Fitting an antibody to an XRE family transcriptional regulator

The site on this bacterial XRE family transcriptional regulator mixes greasy and charged chemistry. Valine, alanine and leucine sit on a helix among aspartates, arginines and lysines, so a binder must cover nonpolar surface without stranding the charges beside it.

The target sequence: MEIIVRLDVVLALRKRTGRDVAAEIGISEQNLSLLKSGKVKGIRFETLAKLCEVLDCQPGDLLEASPASSG

The starting antibody Fv: VH: QVQLVQSGAEVKKPGASVKVSCKASGYDFTDSFINWVRQATGQGLEWMGGMFVPSGKTGYAQKFQGRVTMTTNTAISTAYMELSSLRSEDTAVYYCVRRLPLEPGSRVTTFFDPWGQGTLVTVSS VL: QSVLTQPPSASGTPGQRVTISCSGSSSNIEKGYVSWYQQLPGTAPKLLIYSNNKRPSGVPDRFSGSKSGTSASLAIGGLQSEDEADYYCAAGDRSRIWLTVFGGGTRLTVL

Structure prediction before any mutation:
Amino acid sequence: MEIIVRLDVVLALRKRTGRDVAAEIGISEQNLSLLKSGKVKGIRFETLAKLCEVLDCQPGDLLEASPASSG
Amino acid sequence: QVQLVQSGAEVKKPGASVKVSCKASGYDFTDSFINWVRQATGQGLEWMGGMFVPSGKTGYAQKFQGRVTMTTNTAISTAYMELSSLRSEDTAVYYCVRRLPLEPGSRVTTFFDPWGQGTLVTVSS
Amino acid sequence: QSVLTQPPSASGTPGQRVTISCSGSSSNIEKGYVSWYQQLPGTAPKLLIYSNNKRPSGVPDRFSGSKSGTSASLAIGGLQSEDEADYYCAAGDRSRIWLTVFGGGTRLTVL
Repeated sequence: MEIIVRLDVVLALRKRTGRDVAAEIGISEQNLSLLKSGKVKGIRFETLAKLCEVLDCQPGDLLEASPASSG
Repeated sequence: QVQLVQSGAEVKKPGASVKVSCKASGYDFTDSFINWVRQATGQGLEWMGGMFVPSGKTGYAQKFQGRVTMTTNTAISTAYMELSSLRSEDTAVYYCVRRLPLEPGSRVTTFFDPWGQGTLVTVSS
Repeated sequence: QSVLTQPPSASGTPGQRVTISCSGSSSNIEKGYVSWYQQLPGTAPKLLIYSNNKRPSGVPDRFSGSKSGTSASLAIGGLQSEDEADYYCAAGDRSRIWLTVFGGGTRLTVL
């Protein structure tokens, strides 16, 4: 079981840029880029809540638990 | 003009798999969403899932989770949908669709335009 | 059973105005946007209305959409025999951003 980050999908569905969203929630573009790539080991609930508010979505839209991809 | 052209009709036995192709033209396939919708004979439309082509990330309807795989070959602007463990109730026309976001800055849902011509998959023994 | 509820059939005579309803919930129709699709016999669906009430290029202005609360409506004015088709509403769902839900479809007969 692994966590898939879908921030890039949500940004595209909402026609928002990572740059503008990072500015709105008060994090660097670099930190948002790490979230988009899914290379993070965690996300603070505060950051998650801000993303959901700005992107009008639920935590489950940004994060999905999935069986490990090759199995 | 924007087109989605699908592979031809298929006849399958129960338990087999089918892979339907969908070739896009007339737009930038790599900056797009491709979704799949099916329609059993005489029935309504059923959303199966989709892919955000730039990253290859997928979202599947719960009903199809574990049986459906959506992939792309961006070099030839082609999307694929594979459905395994086929049953007679999977007999349907399968459509690929381009999923568009609303206007730039829209905070809401998307719509489907255009639709492929459909691929009839018949599952019978 | 479809997530969005449409009457299974509707009918009218040429020149009349016909409406097709689409009932949903707060998570889909109310909070989201509605699209409508026309499916002529033996063909793929075609986008008719998006963003609740907008028409793509090439769709006649006698087709209009509206939304109020958890319900949406497609109106067809000046009904023509070529309008005989199946009509589907669709909406996103705020519970899952990927999710698109369809109505069960309405078969419109032009008498």

Every structure and every effect on binding described here comes from computation, with no experiment behind it. Binder residues are labelled VH or VL and numbered sequentially along each chain. Each mutant is compared with the baseline, the best design so far. At the outset, that is the starting Fv, which the model cannot place on the target with confidence.

Given VH F52Y and VH S106T, the model expects improved binding. A defined complex emerges, with VH Y52 in CDR-H2 lying against the target's D8, V9 and A12, while VH T106 in CDR-H3 makes no lasting contact. Tyrosine plausibly suits this border between greasy and acidic surface, although the pairing leaves the credit uncertain. Both changes enter the baseline.

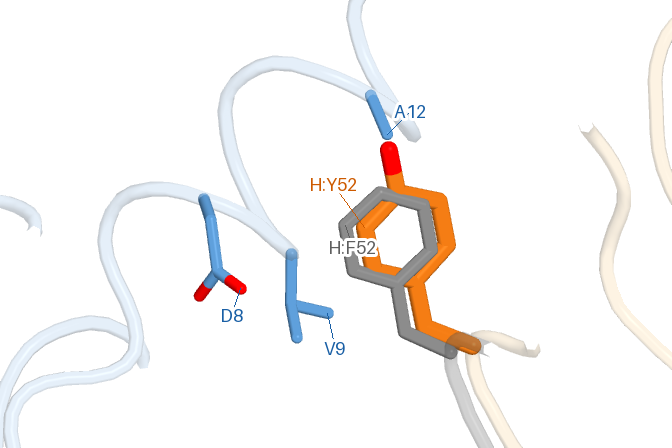
VH F52Y beside D8, V9 and A12, with the old side chain gray, the new one orange and target residues blue. Only one of the repeated predictions is pictured each time, with dashes for its possible hydrogen bonds; some don't hold up in repeat predictions, and the text doesn't count them.

Against that baseline, VH P101R with VL S95K likely loses on binding by a wide margin. VH P101 had no stable contact, and VL S95 in CDR-L3 only brushed the target's Q58 and D61, yet the mutant has no reliable placement. Perhaps arginine loosens a loop that proline held, or is repelled by the target's nearby R14 and K15. Neither change is kept.

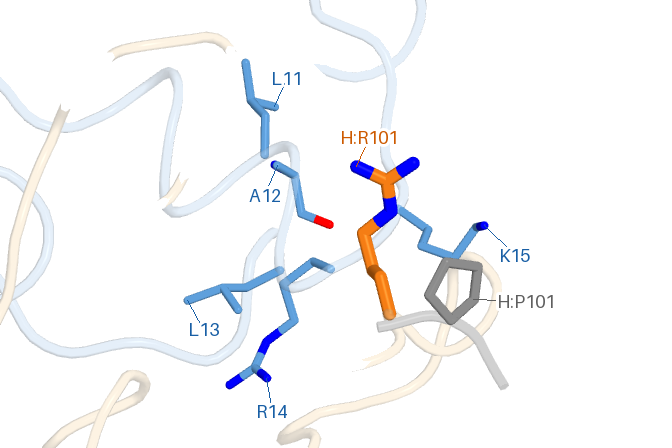
VH P101R, laid onto the earlier design's pose, near target L11, A12, L13, R14 and K15.

VH L100Q renders the binder more potent in the prediction. Neither leucine nor glutamine holds a contact with the target from this CDR-H3 position, so the contacts do not explain the gain. An effect on loop shape is possible. The change joins the baseline.

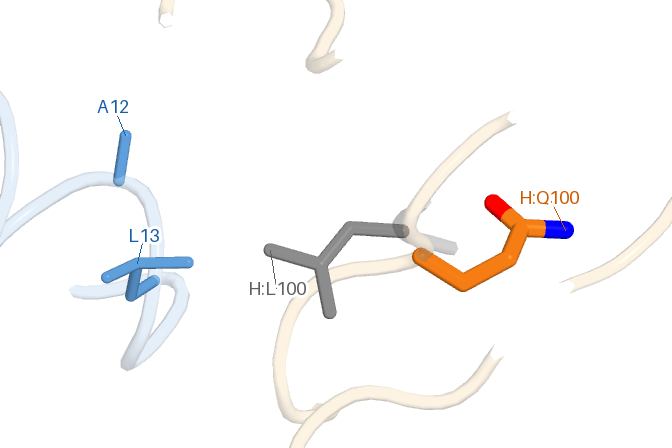
VH L100Q with target A12 and L13.

All told, the VH V108H mutant is predicted to bind more weakly. Valine made no persistent contact from CDR-H3, and histidine only grazes the target's R14 and D56. Such light contact may not repay the cost of accommodating a larger, polar ring in this loop. The baseline stands.

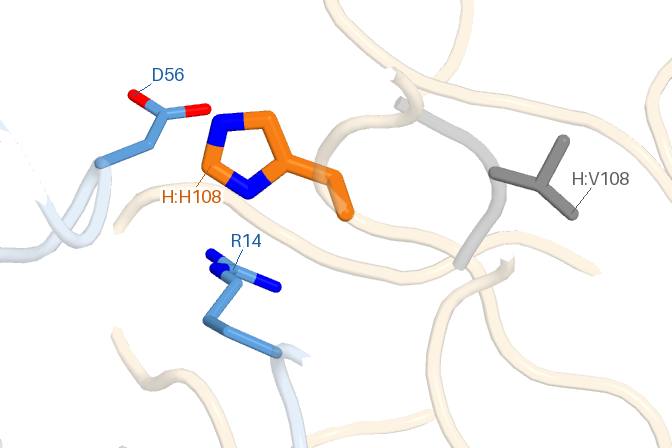
VH V108H near target R14 and D56, with the old binder laid onto the new pose.

With VH F33Y and VH S55T in place, modelled binding is far weaker than the baseline's. VH F33 in CDR-H1 rested on the target's A12 and L13, and VH S55 in CDR-H2 hydrogen-bonded to its D8. The model now finds no trustworthy arrangement. A hydroxyl pressed into nonpolar surface, or a methyl crowding that hydrogen bond, could be responsible. Both are dropped.

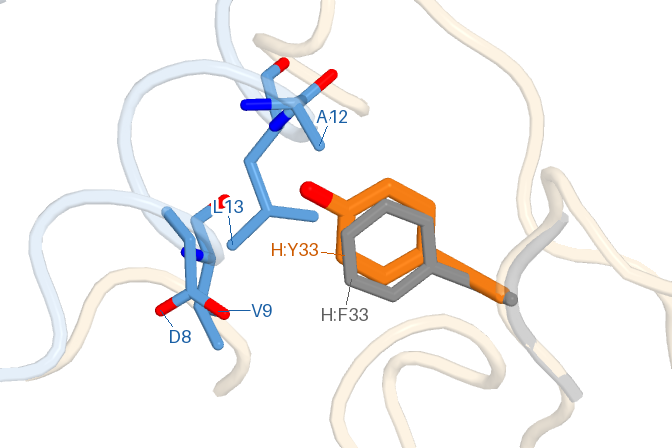
VH F33Y, laid onto the earlier design's pose, with target D8, V9, A12 and L13.

Given VH F33L and VL S95V, the model expects greatly diminished binding, and the pair is discarded. The complex again becomes uncertain. Leucine remains greasy but lacks the broad ring that covered the target's A12 and L13, which suggests that shape matters. However, valine also removes a polar group near the target's Q58 and D61.

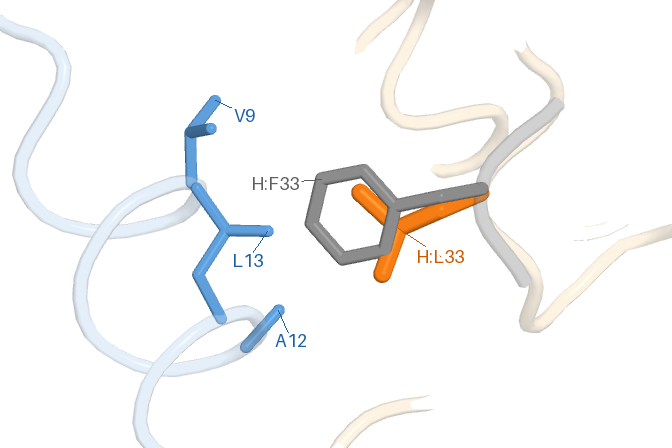
VH F33L with target V9, A12 and L13.

Against the baseline, VH F33L, R99K, L102F and P104Y together likely lose heavily on binding. In CDR-H3, VH R99 skimmed the target's L13, VH L102 leaned on L13 and R14, and VH P104 met K15. No dependable complex remains. Losing the VH F33 ring may contribute, as may the added bulk in the loop. None carries forward.

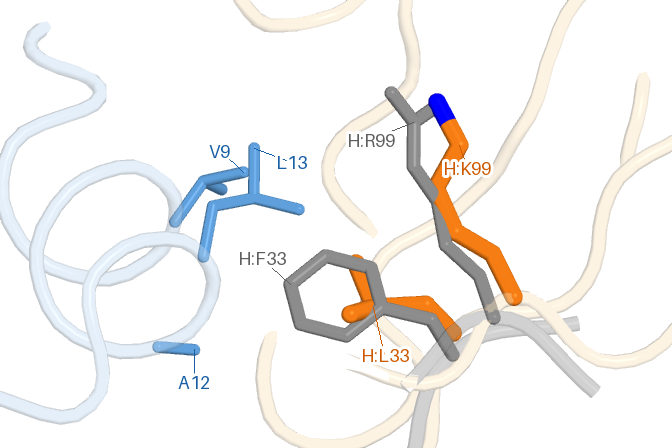
VH F33L and R99K with target V9, A12 and L13.

VH F33R and T58S, with VL S95T and R96K, render the binder far less potent in the prediction. The model cannot settle on a placement. VH T58 had a backbone hydrogen bond to the target's R6, and VL S95 and R96 lightly touched its D61. Those substitutions are conservative, so suspicion falls on the charge introduced at VH 33, facing the target's A12 and L13. The baseline stays.

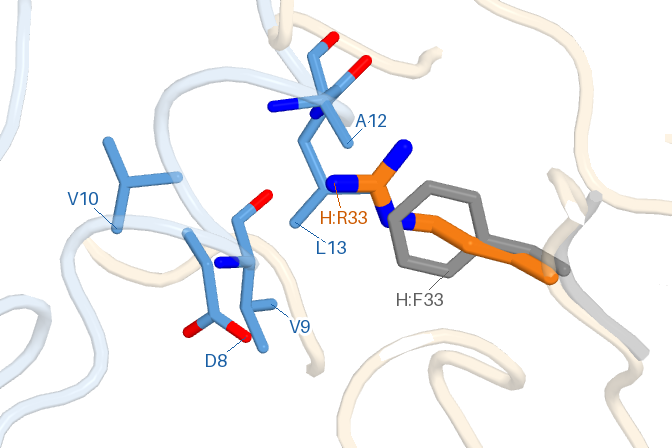
VH F33R, laid onto the earlier design's pose, with target D8, V9, V10, A12 and L13.

All told, the VL K31R mutant is predicted to bind about as well as the baseline. Lysine in CDR-L1 made no sustained contact, while arginine just reaches the target's D56. The charges match, but the touch seems too light to matter, and the change is not adopted.

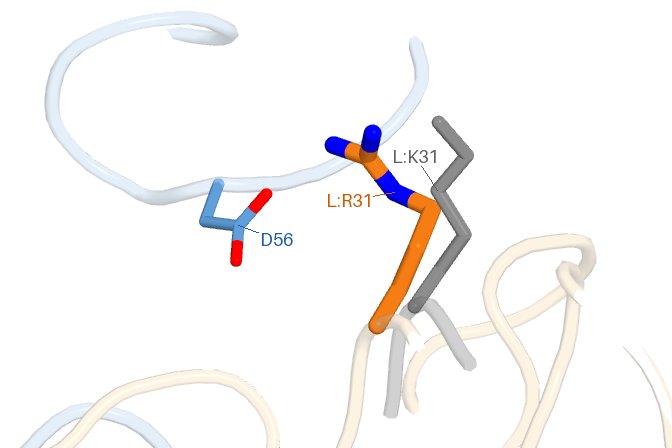
VL K31R with target D56.

With VH T58P, R99L, P101V and L102F in place, computed binding is weaker. VH P58 retains the backbone hydrogen bond to the target's R6, and VH L99 still only skims L13. VH V101 adds L13 to the K15 contact that proline makes in this baseline, but VH F102 gives up L13 and R14 for a glancing touch on K15.

Elsewhere, the target's R6 gains a backbone hydrogen bond with VH K57 and contact with VL W98. Yet VH S55 loses its hydrogen bond to the target's D8, and VH K57 loses both its contact with D8 and its hydrogen bond to the V5 backbone. These losses plausibly outweigh the gains, and the mutant is set aside.

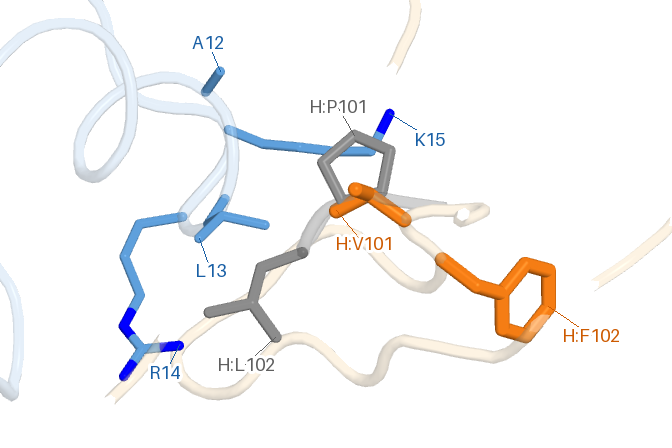
VH P101V and L102F with target A12, L13, R14 and K15.

Given VH Y52W and VL R96M, the model expects diminished binding. Tryptophan still covers the target's V9 and A12 but loses D8, which may favor tyrosine's shape and polar tip. Methionine brushes the target's D61 as arginine did, though without a complementary charge. Either could account for the decline, and neither is retained.

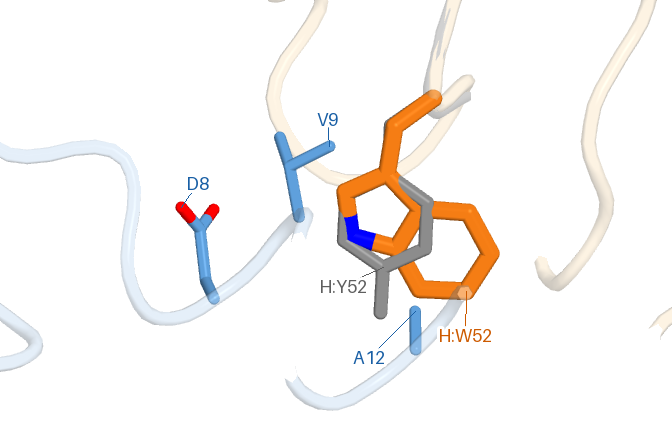
VH Y52W with target D8, V9 and A12.

Against the baseline, VL R94Y, S95K, R96G and I97T likely lose a great deal of binding. VL R94 formed a salt bridge with the target's D56, while VL S95 and R96 made only light contacts. VL I97 nestled among the target's V10, L13, R14 and D61, with a backbone hydrogen bond to D61. Removing the bridging charge and shrinking this greasy anchor could explain why the placement becomes unreliable. The baseline is unchanged.

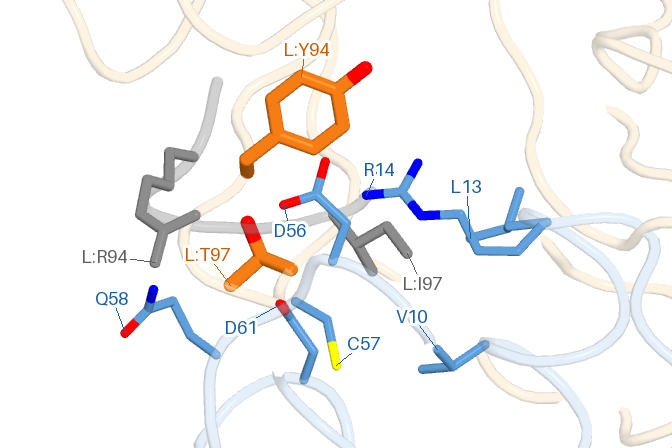
VL I97T and R94Y, laid onto the earlier design's pose, with target V10, L13, R14, D56, C57, Q58 and D61.

VH R99F and R107G, with VL S95K and W98T, render the binder less potent in the prediction. VH F99 sits more firmly on the target's L13, but VH G107 trades a salt bridge with D56 for a faint touch on R14. VL T98 merely grazes the target's R6, V9 and L13, where tryptophan pressed against V9. VL K95 brushes D61, showing that lysine here need not abolish the complex. The lost charge and ring probably dominate, and nothing is kept.

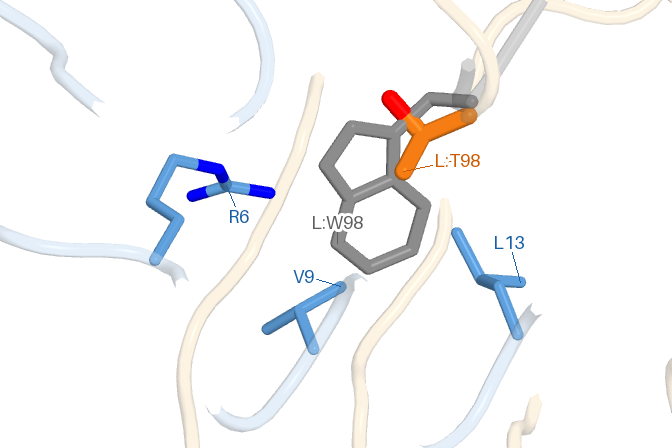
VL W98T with target R6, V9 and L13.

All told, the mutant with VH P104I, T106G and V108H plus VL K31R is predicted to bind far more strongly. VH H108 now lies against the target's R14 and hydrogen-bonds to its backbone. VL R31 forms a salt bridge with the target's D56, while VL R94 loses its own. VH I104 gives up proline's contact with the target's K15, and VH 106 still has no steady partner.

Alone, VH V108H was unfavorable and VL K31R neutral, so context matters. Removing a proline and adding a glycine may let CDR-H3 seat the histidine, though no mutant isolates that effect. All four changes enter the baseline.

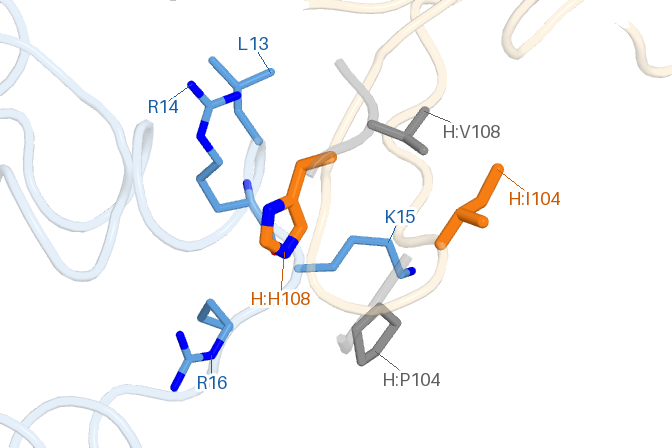
VH V108H and P104I with target L13, R14, K15 and R16.

With VH Y52M, T58E and H108Q and VL R94L in place, modelled binding is far weaker, and the complex is no longer well defined. VH T58 and VL R94 only brushed the target's R6 and Q58, respectively. The likelier costs are the rings removed: VH Y52 on the target's D8, V9 and A12, and VH H108 on its R14. These changes are discarded.

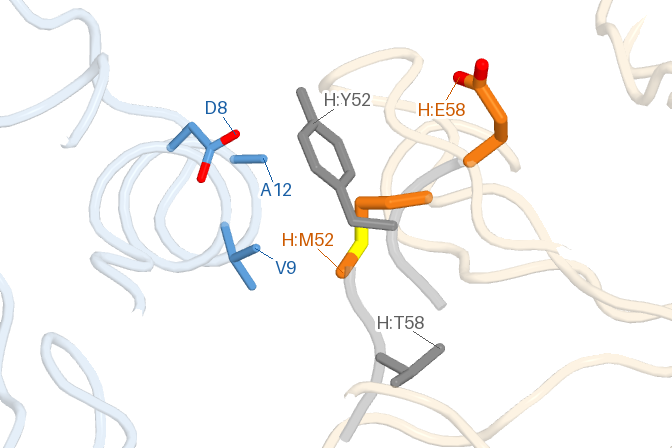
VH Y52M and T58E with target D8, V9 and A12.

The best design therefore carries VH F52Y, L100Q, P104I, S106G and V108H, with VL K31R. Its predicted binding is far better than the start's, and its modelled interface is moderately confident.

Its sequence: VH: QVQLVQSGAEVKKPGASVKVSCKASGYDFTDSFINWVRQATGQGLEWMGGMYVPSGKTGYAQKFQGRVTMTTNTAISTAYMELSSLRSEDTAVYYCVRRQPLEIGGRHTTFFDPWGQGTLVTVSS VL: QSVLTQPPSASGTPGQRVTISCSGSSSNIERGYVSWYQQLPGTAPKLLIYSNNKRPSGVPDRFSGSKSGTSASLAIGGLQSEDEADYYCAAGDRSRIWLTVFGGGTRLTVL

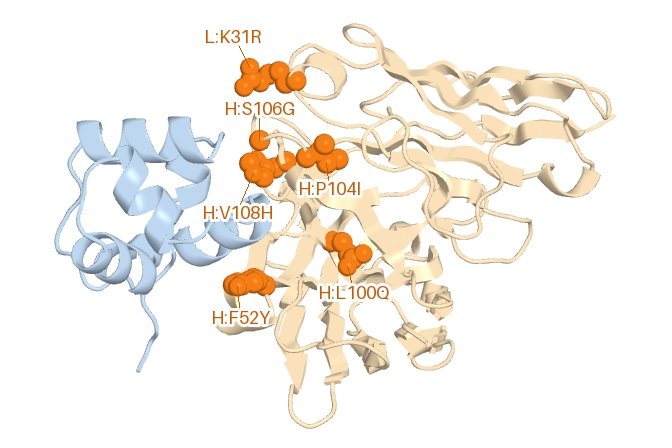
The whole final complex, with the target pale blue, the binder pale orange and side chains that differ from the start as orange spheres.

The predictions favor a hydrophobic cover for the target's V9, V10, A12 and L13, built from aromatic rings at VH F33, VH Y52 and VL W98, a branched side chain at VL I97, and compact VH P101. Around it they favor matched polar partners: VH S55 hydrogen-bonding to the target's D8, VH K57 salt-bridging D8 and bonding to the V5 backbone, and VL R31 pairing with D56. In CDR-H3, VH E103 rests against the target's K15, and VH H108 engages R14, with a predicted benefit seen only alongside its companion changes.

They argue against replacing the VH F33 or Y52 rings, shrinking VL I97 or W98, putting arginine at VH 101, or stripping partners from the target's D8 and D56. These cautions come from combined changes, so they are firmer for the pattern than for any single residue.